# Shaping an antibody Fv against CB076

The target is CB076, a protein from placental mammals; the sequence shown may be one domain of it. The binding site is a largely helical surface that mixes hydrophobic, polar and charged side chains.

Target sequence: MAAKEVTITVRLIRSFEHRNFKPVVYHGINLDQTVKEFIVFLKQDVLLRTNLPPPLRNYKYDKLKIIHQAHKAKTNELVLSLEDDDRLLLKEDSTLRAAGIANETEIAFFCEEDYKKYKANPISSW

Starting antibody Fv: VH: QVQLVQSGAEVKKPGASVKVSCKASGYAFTALPINWMRQAPGQGLEWMGWILAGDRRIKYADKFQGRVTFTLDTSISTAYMELSRLRSDDTAVYYCARPGETILIIAYWGQGTLVTVSS VL: DVVMTQSPLSLPVTLGQPASISCRSSQSVTESDGVTPLHWYLQKPGQSPQLLIYKASNRASGVPDRFSGSGSGTDFTLKISRVEAEDVGVYYCMQDLEYRGTFGQGTKLEIK

All structures and binding outcomes here are computed predictions, and none is a laboratory measurement. Residues are numbered sequentially along each chain, not by an antibody scheme. Binder residues are marked heavy or light. Each design is made from, and compared with, the best one so far, called the working design.

## 1. Heavy G54→I

Q: Heavy G54, in CDR-H2, only grazes target F41. What happens with isoleucine here?

A: The design is predicted to bind much more weakly. It has no reliable bound structure to show why, but the loop may need glycine's small size or backbone freedom. Glycine stays.

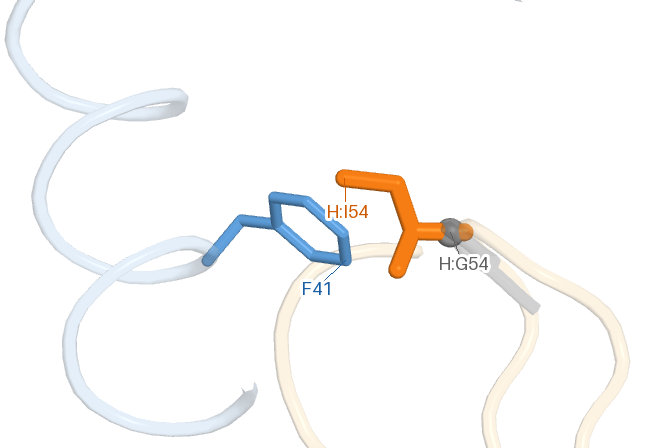
Heavy G54→I overlaid on the earlier pose near target F41, with the old residue gray, the new one orange and the target blue. Each close-up shows one of several predicted models, with close polar atoms joined by dashes; the text goes by what most predictions agree on, which may be fewer bonds.

## 2. Light D33→W

Q: Light D33, in CDR-L1, rests against target P54 and hydrogen-bonds to target N58. How does tryptophan compare?

A: It is predicted to bind more weakly, so aspartate remains. The binder's placement becomes uncertain; perhaps the large indole ring fits poorly against this part of the target.

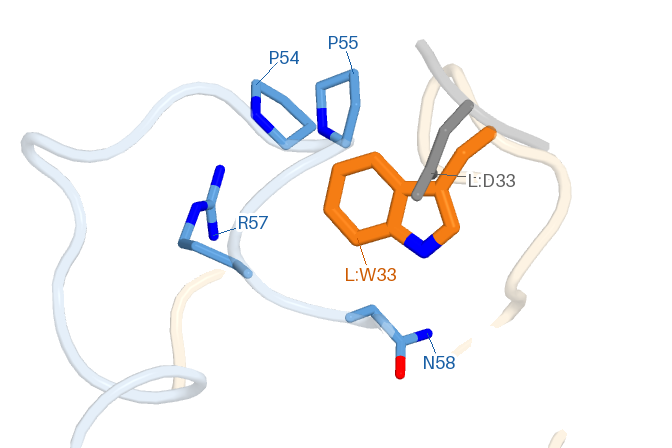
Light D33→W with target P54, P55, R57 and N58.

## 3. Heavy D55→F

Q: Heavy D55, in CDR-H2, lies against target F41 and near the like charge of target D45. What does phenylalanine do?

A: Much weaker binding is predicted, and the replacement is dropped. No dependable pose emerges. Although the charge repulsion is gone, a bulky nonpolar ring may be a poor neighbour for the target's carboxylate.

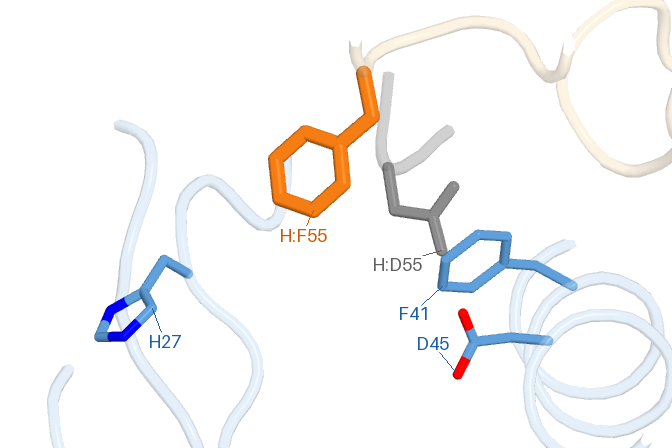
Heavy D55→F overlaid on the earlier pose, with target H27, F41 and D45.

## 4. Heavy D55→N

Q: What if the same aspartate, beside target F41 and D45, becomes asparagine?

A: This design is predicted to bind more tightly and becomes the working design. Heavy N55 keeps the contact with target F41 and hydrogen-bonds to target D45. The likely benefit is that a neutral amide of nearly the same shape turns a repulsion into an attraction.

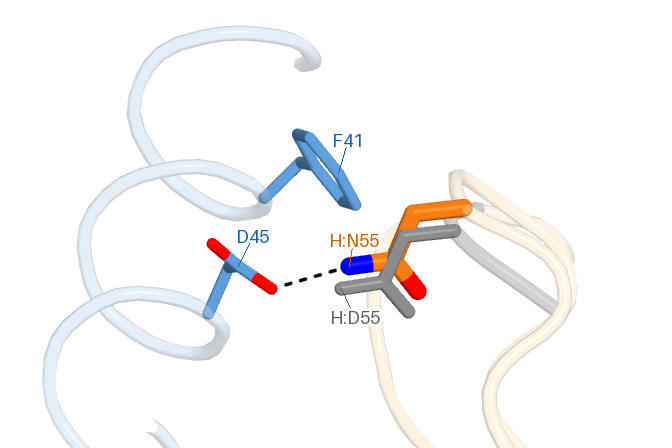
Heavy D55→N with target F41 and D45.

## 5. Light S32→M

Q: Light S32, in CDR-L1, brushes target P54 and P55. How does methionine fare?

A: The Fv is predicted to bind more weakly, so serine stays. Methionine finds no lasting target contact. Light E98 gains a salt bridge to target R57, but light D33 loses its contact with target P55. The longer side chain may unsettle the loop without adding packing of its own.

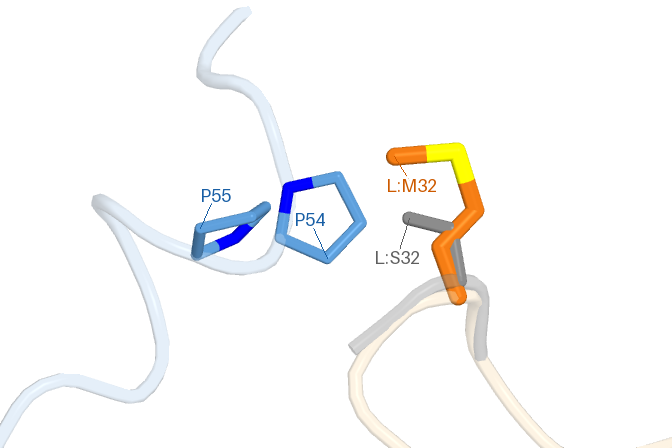
Light S32→M with target P54 and P55.

## 6. Heavy G54→R

Q: Heavy G54 makes only glancing contact with target F41. What follows from arginine here?

A: The design is predicted to bind far more weakly and is set aside, with no trustworthy pose. Since both a charged and a hydrophobic residue do badly, the problem is probably the loss of glycine itself.

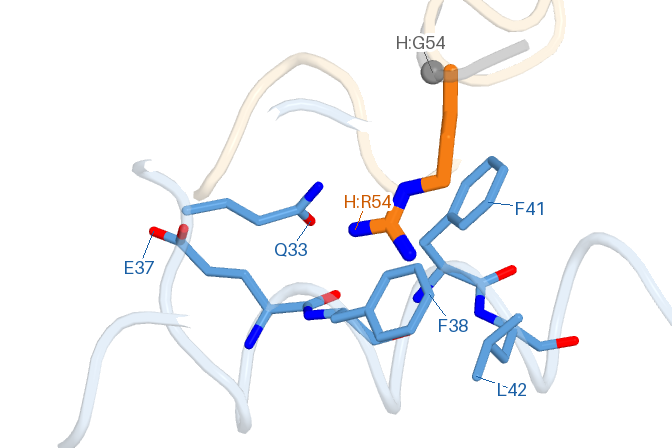
Heavy G54→R overlaid on the earlier pose, with target Q33, E37, F38, F41 and L42.

## 7. Heavy L104→Y

Q: Heavy L104, in CDR-H3, sits against target K43 and L47. What is the effect of tyrosine?

A: Predicted binding is about the same, and leucine stays. Tyrosine keeps both contacts and also reaches target V40 and Q44. Leucine may already supply the packing that matters, so touching more residues need not help.

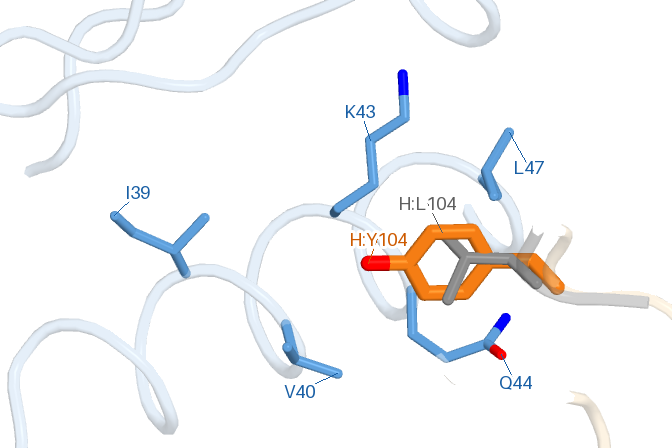
Heavy L104→Y with target I39, V40, K43, Q44 and L47.

## 8. Heavy L32→K

Q: Heavy L32, in CDR-H1, nestles against target V40 and Q44. How does lysine compare?

A: With lysine, the Fv is predicted to bind much more weakly and cannot be placed with confidence. A plausible reason is the cost of pulling a charge away from water beside a valine. Leucine is retained.

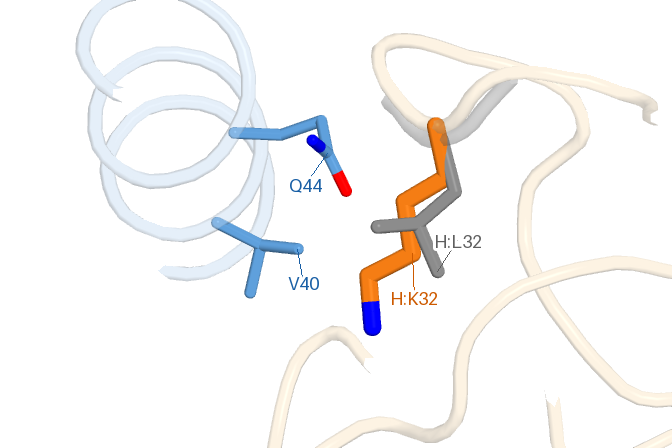
Heavy L32→K overlaid on the earlier pose, with target V40 and Q44.

## 9. Heavy L104→D

Q: Heavy L104 touches target K43 and L47. What happens when it becomes aspartate?

A: Predicted binding is far weaker, and the working design stands. No reliable pose is found. Leucine probably covers target L47 and the hydrocarbon stem of target K43, which a short, charged side chain would do poorly. A nearby lysine does not guarantee a useful salt bridge.

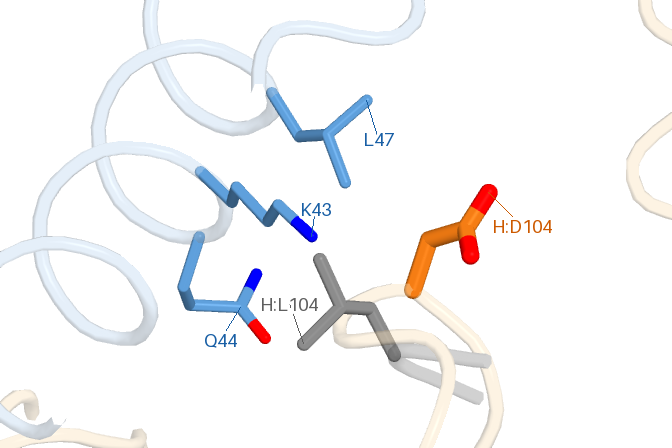
Heavy L104→D overlaid on the earlier pose, with target K43, Q44 and L47.

## 10. Light Y99→A

Q: Light Y99, in CDR-L3, leans on target L47 and L48. What does alanine do here?

A: The design is predicted to bind much more tightly, and the replacement joins heavy N55 in the working design. Alanine touches only target L48, while heavy R57 gains a hydrogen bond to the backbone of target D45. Removing the ring may relieve crowding and let CDR-H2 seat better.

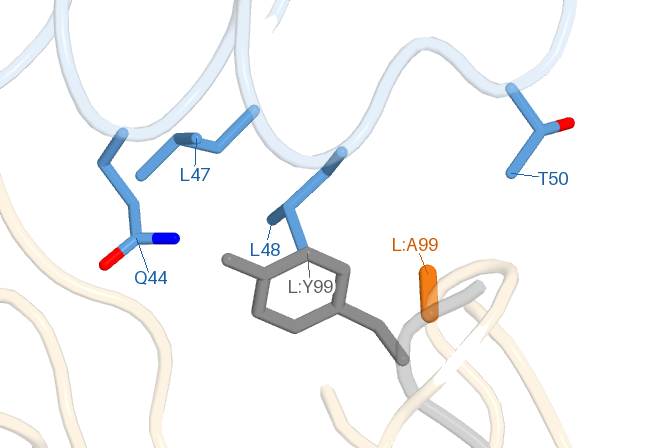
Light Y99→A with target Q44, L47, L48 and T50.

## 11. Light A99→V

Q: Light A99 now contacts target L48. How does valine fare in its place?

A: It is predicted to bind more weakly, so alanine is kept. Valine touches target T50 as well as L48. With both valine and tyrosine behind alanine, this position seems to have little room to spare.

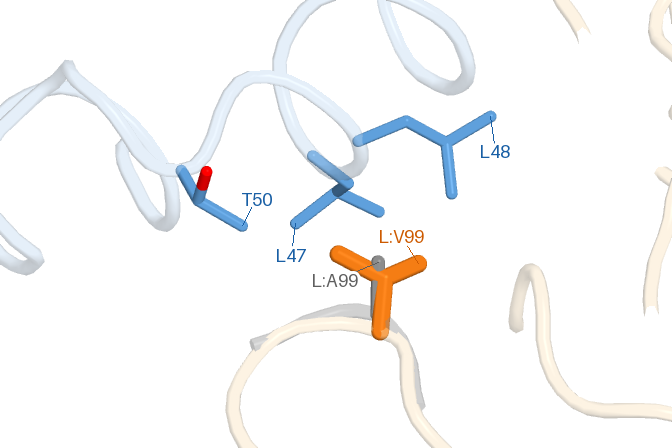
Light A99→V with target L47, L48 and T50.

## 12. Heavy G54→S

Q: In the working design, heavy G54 skims target G28 and F41. What is the effect of serine?

A: Much weaker binding is predicted, and glycine stays. Serine rests on target F41, and the binder shifts on the target. That even a small residue costs so much suggests a very tight space, or a backbone turn that only glycine adopts easily.

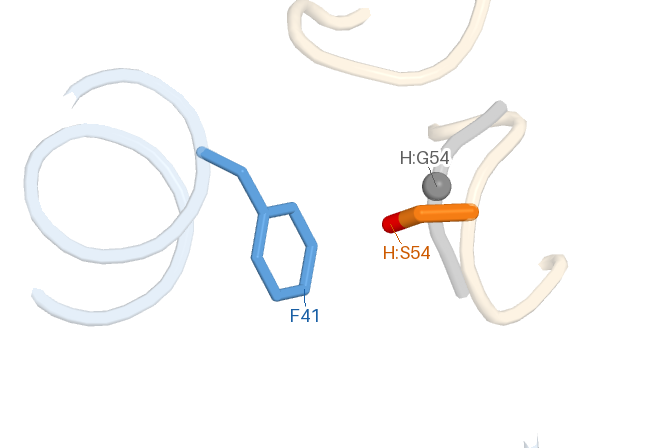
Heavy G54→S with target F41.

## 13. Heavy L32→Q

Q: Heavy L32 lies against target V40 and Q44. What if it becomes glutamine?

A: This design is predicted to bind far more weakly and is discarded. Glutamine touches and hydrogen-bonds to target Q44 but leaves V40. Heavy R57 gains contact with target R49 while losing its packing against target L48 and its hydrogen bond to the target D45 backbone. Heavy L104 also parts from target K43. Together with the lysine result, this suggests that hydrophobic contact here steadies the wider interface.

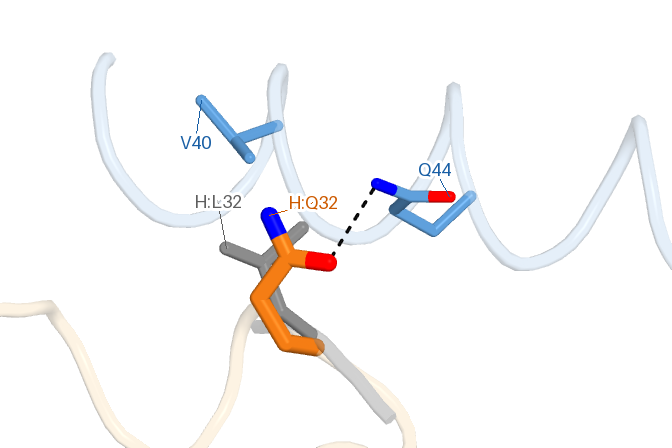
Heavy L32→Q with target V40 and Q44.

## 14. Heavy P33→A

Q: Heavy P33, in CDR-H1, touches target Q44. How does alanine compare?

A: The Fv is predicted to bind more tightly, and alanine enters the working design. Its backbone hydrogen-bonds to target Q44, plausibly because alanine has the amide hydrogen that proline lacks. Heavy L52 also gains contact with target Q44, and heavy E101 with target V40.

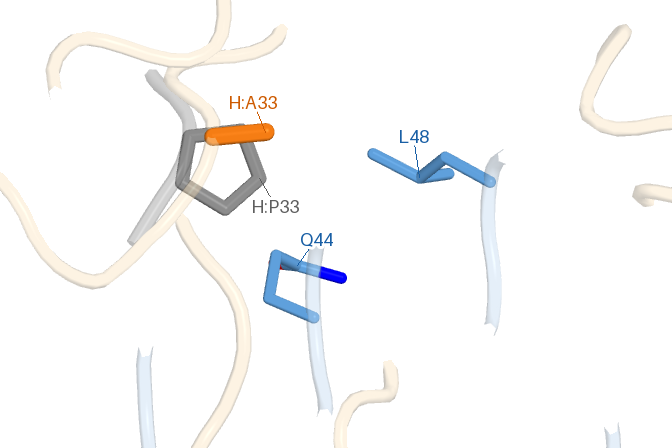
Heavy P33→A with target Q44 and L48.

## 15. Heavy T30→Q

Q: Heavy T30, in CDR-H1, scarcely reaches target F41. What follows from glutamine here?

A: Predicted binding is essentially unchanged, so threonine remains. Glutamine hydrogen-bonds to target Q33, but a bond at the edge of the site may do little more than replace one with water.

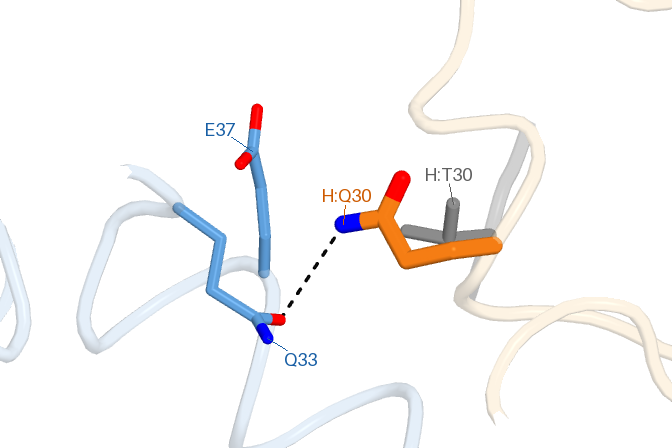
Heavy T30→Q with target Q33 and E37.

## 16. Heavy L104→Y

Q: Heavy L104 now touches target K43, Q44 and L47. What does tyrosine do in the current working design?

A: The two are predicted to bind about equally, and leucine is kept. Tyrosine adds contact with target V40 while heavy E101 loses it, so one contact may simply stand in for another.

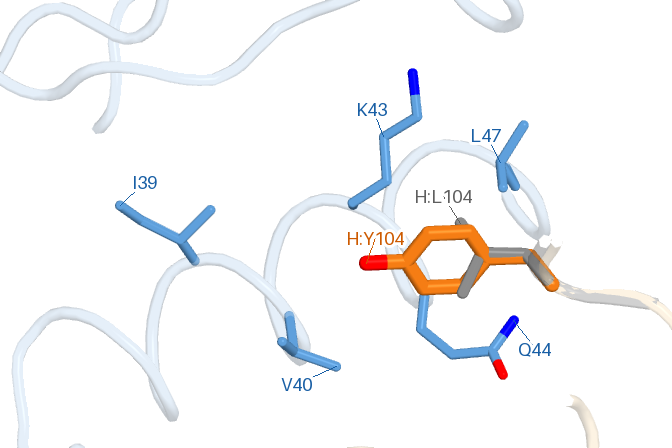
Heavy L104→Y with target I39, V40, K43, Q44 and L47.

## 17. Light D33→S

Q: Light D33 contacts target P54, P55 and N58, with a hydrogen bond to N58. How does serine fare?

A: Predicted binding stays about level, and aspartate is retained. Serine keeps only the proline contacts. Light E31 loses its salt bridge to target R57, and light E98 its contact with target T50. These interactions seem to add little on balance, which fits bulk being the trouble with tryptophan.

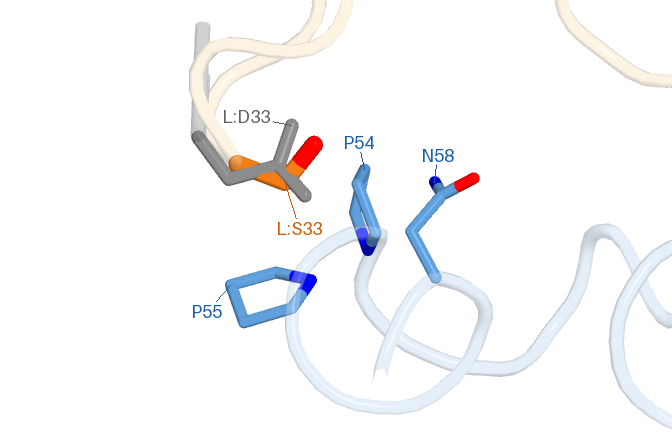
Light D33→S with target P54, P55 and N58.

## The best design and what the target wants

The best of the series is design 14, which carries heavy P33→A / heavy D55→N / light Y99→A. It is predicted to bind much more tightly than the start, and its interface is modelled with confidence.

Final antibody Fv: VH: QVQLVQSGAEVKKPGASVKVSCKASGYAFTALAINWMRQAPGQGLEWMGWILAGNRRIKYADKFQGRVTFTLDTSISTAYMELSRLRSDDTAVYYCARPGETILIIAYWGQGTLVTVSS VL: DVVMTQSPLSLPVTLGQPASISCRSSQSVTESDGVTPLHWYLQKPGQSPQLLIYKASNRASGVPDRFSGSGSGTDFTLKISRVEAEDVGVYYCMQDLEARGTFGQGTKLEIK

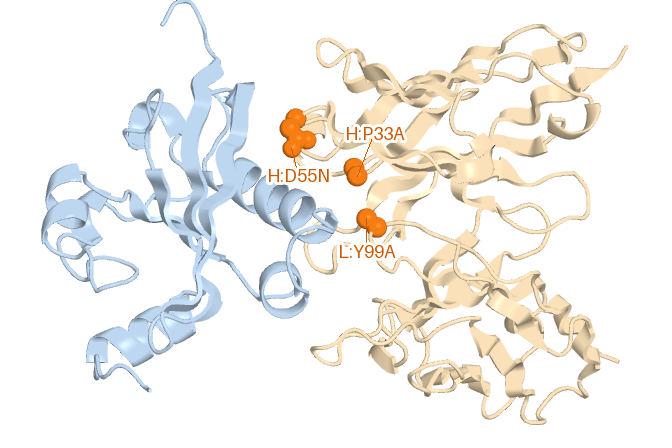
The whole final complex, with the target pale blue, the binder pale orange and the side chains that differ from the start as orange spheres.

The predictions favor a binder that covers the target's helical face from V40 to L48 with mostly hydrophobic side chains. Heavy A31 and L32 meet target V40, heavy L52 meets target F41, heavy L104 meets target L47, and heavy W50 and light A99 meet target L48. Among the positions varied, the preferences are for leucine at heavy 32, leucine or tyrosine at heavy 104, and a small alanine at light 99.

The polar residues on that face are best met by matching partners: the backbone of heavy A33 for target Q44, and the neutral amide of heavy N55 for target D45, which also forms a salt bridge with heavy R57. Light E31, D33 and V35 cover the target's P54 to N58 stretch, where either aspartate or serine serves at light 33.

The predictions disfavor replacing heavy G54, putting a charged or polar residue at heavy 32, and placing aspartate at heavy 104. They also argue against proline at heavy 33, aspartate or phenylalanine at heavy 55, and extra bulk at light 32, 33 or 99. Across these designs, tighter predicted binding goes with a better match of size and polarity, and an added contact alone does not ensure it.